Shaping a nanobody against a tetratricopeptide repeat protein

The target is a tetratricopeptide repeat protein from Muribaculaceae: MVMGALAQGAADIHGPYLRIVEQADSACAKADWPLAESLFLKAMRLEPANVSNVLLMSNLGMVRFYQGNDSMALSTLDDALRMAPNATVLISNRAKVLSAMGRQSDALADWERVLEIDSLNVDALYFHVLATIGAGDSVASVAELQRLELLAPDDVRTNFAKATFLTSRGLYAQAVSPLRKVVEASPRAEHYASLAIAHMMSGSLLEAADDIAQGLEIDPAYGELYLYRALLNRLRYRPEDARADARRAVSLGIPMRRAEPLM

The binder starts as this nanobody: QVQLVESGGGLVQAGGSLRLSCAASGSDFTFFLMGWYRQAPGKQRELVAAIALNGKTNYGDFVKGRFTISRGNAKNTVYLQMNSLSVEDTAVYYCAAWKMIPGYPLKDYWGQGTQVTVSS

Here is the predicted structure of the unmutated complex.
Amino acid sequence: MVMGALAQGAADIHGPYLRIVEQADSACAKADWPLAESLFLKAMRLEPANVSNVLLMSNLGMVRFYQGNDSMALSTLDDALRMAPNATVLISNRAKVLSAMGRQSDALADWERVLEIDSLNVDALYFHVLATIGAGDSVASVAELQRLELLAPDDVRTNFAKATFLTSRGLYAQAVSPLRKVVEASPRAEHYASLAIAHMMSGSLLEAADDIAQGLEIDPAYGELYLYRALLNRLRYRPEDARADARRAVSLGIPMRRAEPLM
Amino acid sequence: QVQLVESGGGLVQAGGSLRLSCAASGSDFTFFLMGWYRQAPGKQRELVAAIALNGKTNYGDFVKGRFTISRGNAKNTVYLQMNSLSVEDTAVYYCAAWKMIPGYPLKDYWGQGTQVTVSS
């Protein structure tokens, strides 16, 4: 987080440093990640002993991550964590980078560490709940989901975790309501895909078709949505269209085993 | 093992009504999407109506409002009430049952069909 321009008197001591940080924040707002990176480095070179540099290292790590430089992002966050080992924002950011790198066990250990330091951390609980659902630990999933609902009852993360649990139990009709809330607050292709399958499996075929169309408008390369459209085309007795959608899903990374019944 | 048997087809005058039945056996159909399809001479088979366990229904654009799909108390029988019939509704009507499991093979089952003929 970067403050806006300071009053002239307050800026005299750290003015150049704070001005560079403000410029880096502006670059982040414009998604100019290379500029943001260079400016964060410039600020830290200007005042190497500034106590705020740990926060800049957190931002630098994530800017490197958004550029696809996962190894550099992780190294940056590791360096920052050596300086501030209990900073939950740094541990959380490292967990996100680790997860994107496919290192799920390491990411989960970081989320557990966040919960040891801040037991009310919504992100950490959310990602931990998802892990327990994925592991099939229904006792832990119910308990932790109840806690997440208590801490953040209207939050998108809470609604998505709730829906993920319900769909893992085959309760597709019950998952529709929380998933509608998720897509209203956070319209992403993956969320529309989750809503589409919940609608489809509960018999709401027109709604599923609409969900797929909206998801593909957001991300026309989201393979899961083509797989679901193939199924709808099969139900409409459109076998050539279903085959085409199934082949498109495979070309976008869906395993052949999943698409084969629709070809 | 799985069997779907249609009944209730026949000849009816335009403006009339018919009730089709589909008896399902050989499986637990509680988790199935069930429906009616039709195929007129020279045309592609098309969805008429589908019904899920929870009673949620879907209708082809051409039949909404005139036809009603329902399931019996045991959920092993599916009905299609067809009202205000016209010559364009003349077709073979097929019962179908669909079991969908994400990421696994689709299982679908079809009846032999029953003829519906609408005369002017």

The site is mostly helical. Target residues M201, L231 and L235 form a hydrophobic patch, bordered by R234 and a loop at G203 and S204. Numbering is sequential along each chain, and every replacement is in the binder. All structures and outcomes here are computed, not measured.

Problem: Binder N58 hydrogen-bonds to the target's G203 backbone and touches L205. Should we expect N58R to weaken binding?

Solution: Yes, much weaker binding is predicted, with no reliable pose. Arginine may be too long for this close backbone contact.

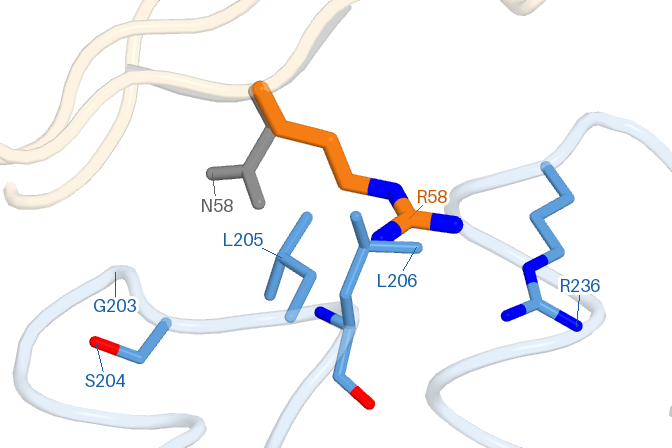
N58R overlaid on the earlier pose near G203 and L205, with the old side chain gray, the new one orange and target residues blue. These views use one predicted model apiece and draw its polar contacts as dashes; the text counts only contacts that most of the models share.

Problem: Binder G103, in CDR3, has no steady target contact. Is G103A worth making?

Solution: Probably, as a large gain is predicted, and this becomes the working design. A103 meets target R258, while binder F32 gains M201 and L235, and binder Y104 gains I197. The methyl group may help seat this version of the loop.

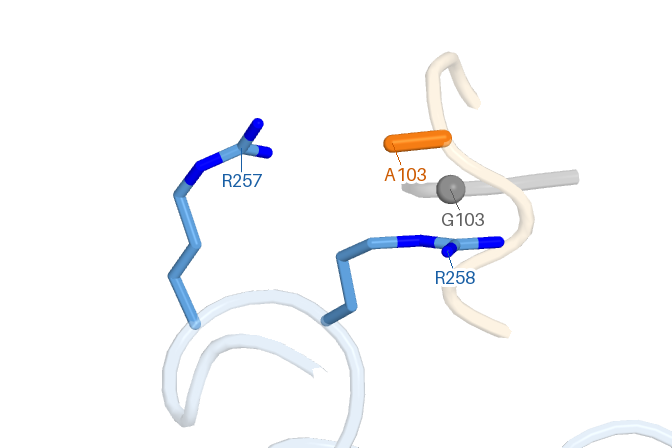
G103A beside target R257 and R258.

Problem: Binder K56 touches target G203 and S204 and forms a salt bridge with E207, while binder W98 rests against R234 and L235. Would K56Y with W98Q loosen the grip?

Solution: Yes, the predicted grip loosens sharply, and no convincing pose emerges. Losing the charge, the large ring or both could be responsible.

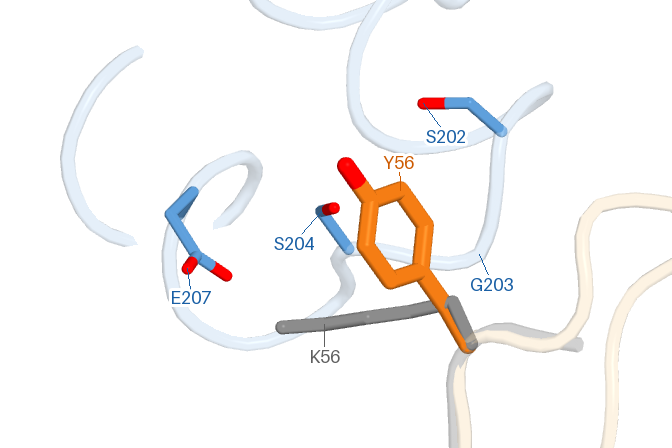
K56Y overlaid on the earlier pose near target S204 and E207.

Problem: Binder L33 sits against target L235. Does L33V retain, exceed or fall short of the working design's binding?

Solution: It falls far short in the prediction and cannot be placed reliably. Valine is also hydrophobic, but probably lacks the reach.

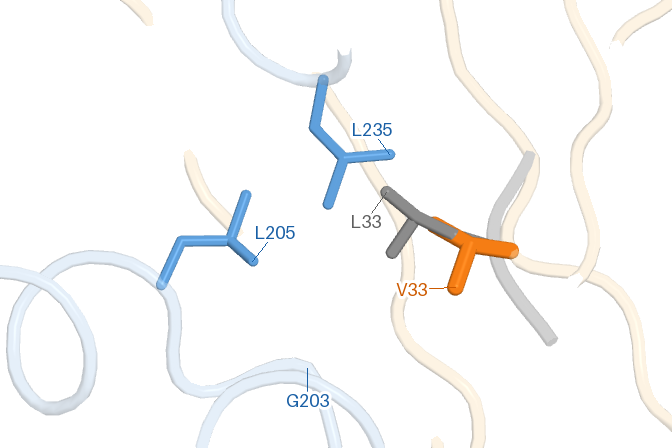
L33V overlaid on the earlier pose near target L235.

Problem: Binder W98 touches target R234 and L235, and binder D108 forms a salt bridge with R234. What is the effect of W98F with D108E?

Solution: Positive, by prediction, and both carry forward. F98 touches L235, and E108 keeps the bridge. The smaller ring or longer acid may fit better, but neither can be credited alone.

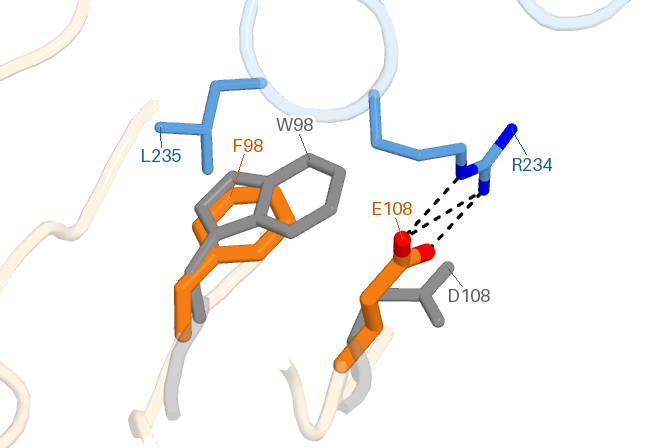
W98F and D108E beside target R234 and L235.

Problem: Binder F32 touches target M201 and L235, binder F98 touches L235, and binder Y104 currently has no steady contact. Should we expect weaker binding from F32Y, F98L and Y104V together?

Solution: Yes, much weaker binding is anticipated. The pose shifts: Y32 loses its contacts, L98 stays on L235, and V104 grazes target R258. Binder L106 also leaves R234 and L235, suggesting disrupted central packing.

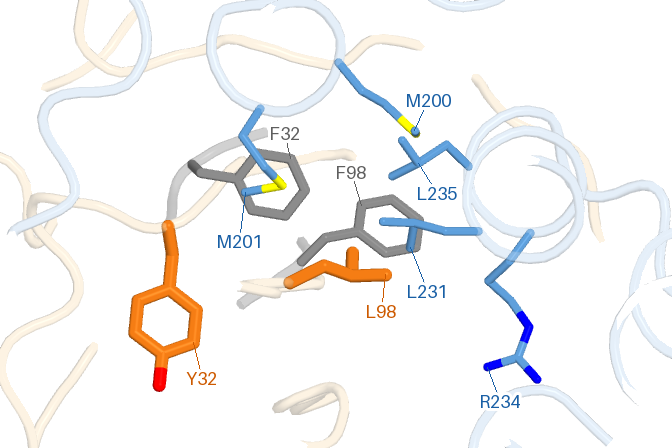
F98L and F32Y near target M201 and L235.

Problem: Binder F32 and F98 share target L235, F32 also meets M201, and binder E108 pairs with R234. Is combining F32Y, F98M and E108Q worthwhile?

Solution: Probably not, since binding is predicted to fall steeply. In a shifted pose, Y32 disengages, M98 touches R234 and L235, and Q108 hydrogen-bonds to R234. Poorer packing and the lost charge may both contribute.

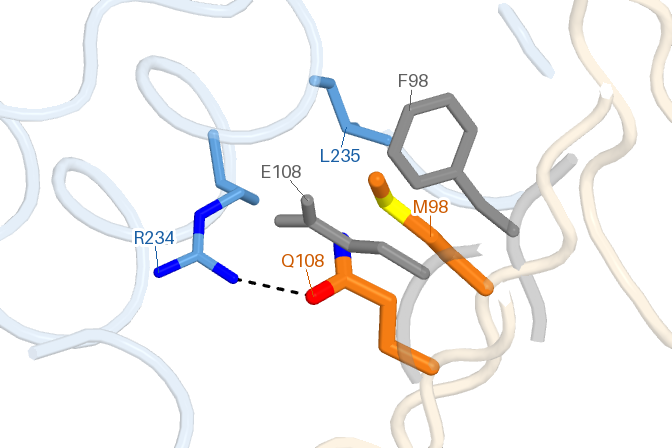
F98M and E108Q beside target R234 and L235.

Problem: Binder K56 lies against target G203 and S204, and binder F98 against L235. Would K56Y with F98Q cost the nanobody its grip?

Solution: Yes, a far looser grip is predicted, without a dependable pose. Polar glutamine probably suits L235 poorly, though the tyrosine could also be at fault.

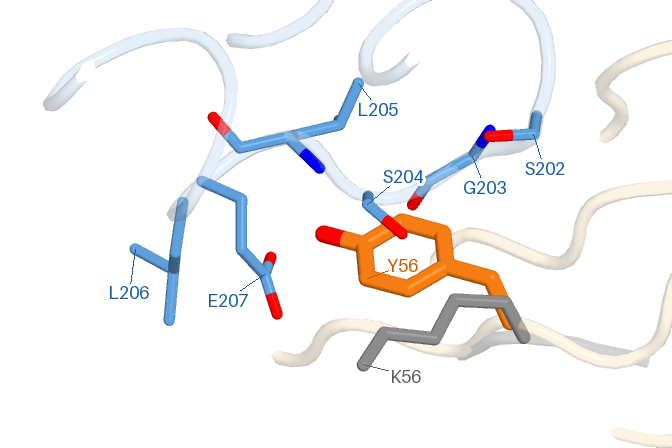
K56Y overlaid on the earlier pose near target G203 and S204.

Problem: Binder F98 touches target L235, binder L106 touches L231, R234, L235 and L262, and binder E108 pairs with R234. Does a design with F98Y, L106W and E108G match, exceed or trail the working design?

Solution: It trails badly in predicted binding, and its placement is uncertain. Tryptophan may crowd the patch, while glycine cannot form the salt bridge.

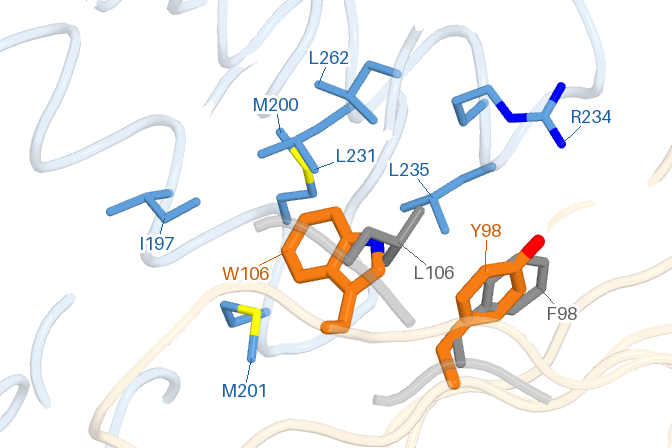
L106W and F98Y overlaid on the earlier pose near target L231, R234 and L235.

Problem: Binder F98 leans on target L235. What does F98L alone do to binding?

Solution: The predicted effect is strongly negative, with no trustworthy pose. Hydrophobicity alone seems insufficient here, and a broad, flat ring may fill space that leucine cannot.

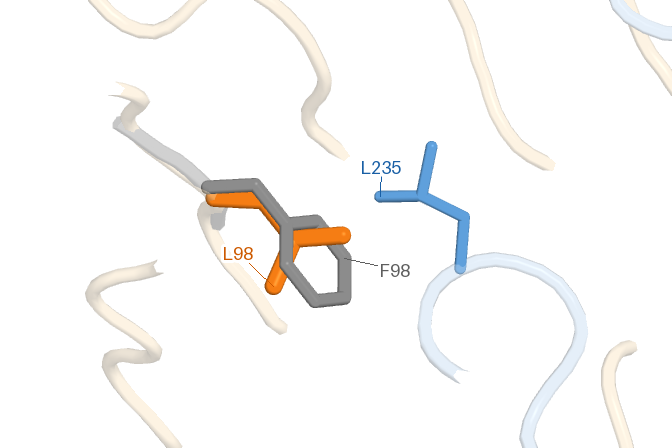
F98L beside target L235.

Problem: Binder E108 forms a salt bridge with target R234. Would we anticipate weaker binding from E108N?

Solution: Yes, a large loss is expected. N108 hydrogen-bonds to R234, but the pose shifts, taking binder F32 off M201 and L235 and breaking binder N54's bond to the S202 backbone. The charge pair probably helps orient the nanobody.

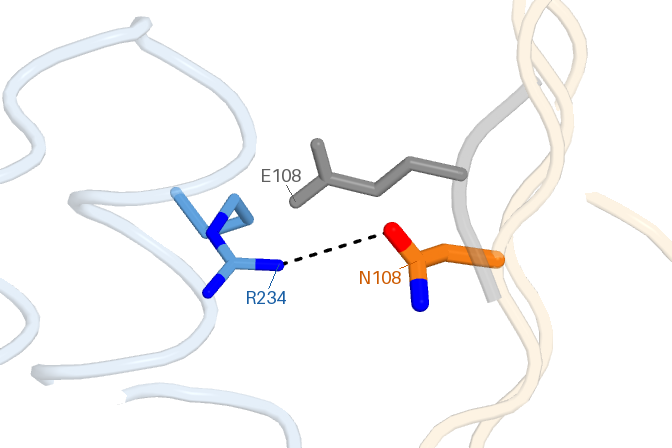
E108N beside target R234.

Problem: Binder F29 has no steady contact, binder A103 grazes target R257 and R258, and binder P105 touches P261. Are F29P, A103G and P105I worth making together?

Solution: Probably, yes. A gain is predicted, and all three join the working design. P29 makes no steady contact, while the G103 backbone hydrogen-bonds to R258 and I105 packs against that arginine. Removing the proline may let CDR3 settle differently, making alanine unnecessary, though no replacement is isolated.

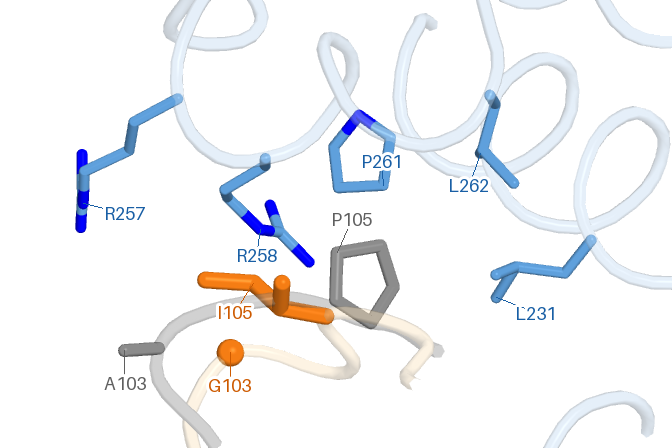
P105I and A103G near target R258 and P261.

Problem: Binder L33 and F98 both press on target L235. Would L33A with F98L loosen the hold?

Solution: Yes, the modelled hold is far weaker, with no reliable pose. Shrinking both side chains likely leaves L235 poorly covered.

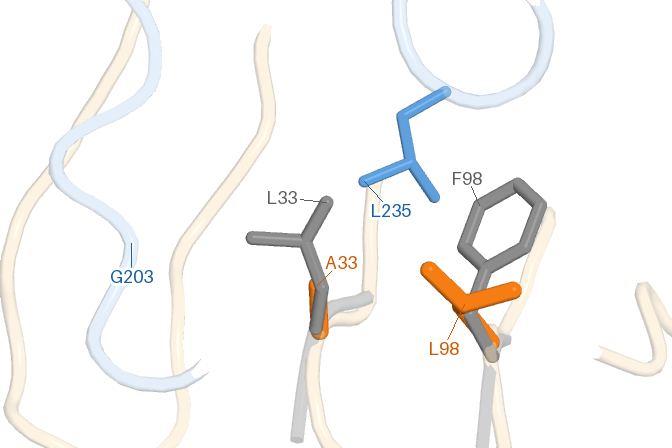
F98L and L33A overlaid on the earlier pose near target L235.

Problem: Binder F98 contacts target L235. Does F98Y alone retain, exceed or fall short of the working design's binding?

Solution: It roughly retains predicted binding, so F98 stays. Y98 still touches L235, which supports a preference for a ring and suggests room for a hydroxyl.

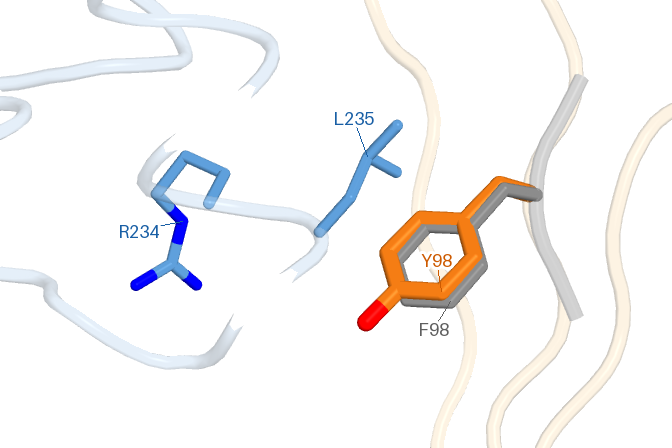
F98Y beside target R234 and L235.

Problem: Binder L106 now touches target L231, R234 and L262. What is the effect of L106M?

Solution: About neutral, by prediction, so L106 stays. M106 trades L262 for L235, and binder E108 loses some packing against R234. A flexible hydrophobic chain of similar size seems an adequate substitute.

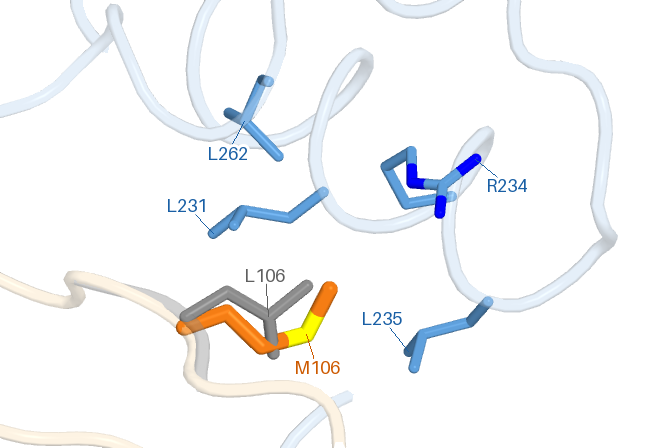
L106M among target L231, R234, L235 and L262.

Problem: Binder Y104 now nestles against target Y172, I197 and Y228. Is Y104F worth it?

Solution: Not for binding, as little change is expected, and Y104 stays. F104 touches I197 and M201. Binder I105 gains P261, while binder M100 loses L231 and G103 loses its bond to R258. These exchanges may roughly cancel.

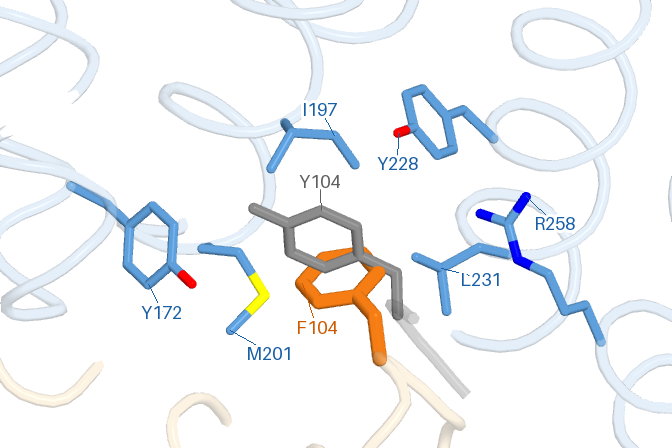
Y104F among target Y172, I197, M201 and Y228.

The best design overall carries F29P, W98F, P105I and D108E, with position 103 back to glycine, and is predicted to bind far better than the start: QVQLVESGGGLVQAGGSLRLSCAASGSDPTFFLMGWYRQAPGKQRELVAAIALNGKTNYGDFVKGRFTISRGNAKNTVYLQMNSLSVEDTAVYYCAAFKMIPGYILKEYWGQGTQVTVSS

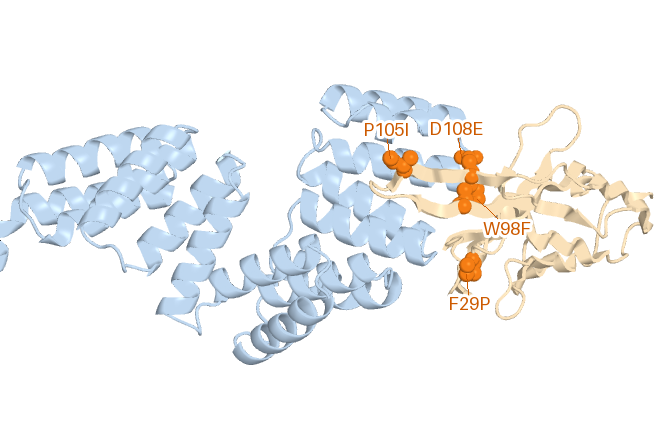
The final complex, with the target pale blue, the binder pale orange and side chains that differ from the start as orange spheres.

The predictions favor a binder that surrounds target L235 with hydrophobic side chains: leucine at 33, phenylalanine or tyrosine at 98, and probably phenylalanine at 32. Binder M100 and leucine or methionine at 106 extend that cover over target M201 and L231, and either tyrosine or phenylalanine serves at 104.

Around the patch, they favor an acid at binder 108 facing target R234, asparagine at 58 for the G203 backbone, and a CDR3 that reaches R258, as G103 and I105 do. They argue against shortening 33, removing the ring at 98, neutralizing 108 or putting arginine at 58. F32Y, K56Y and L106W appear only in combinations with poor predicted binding, so the case against each is less certain.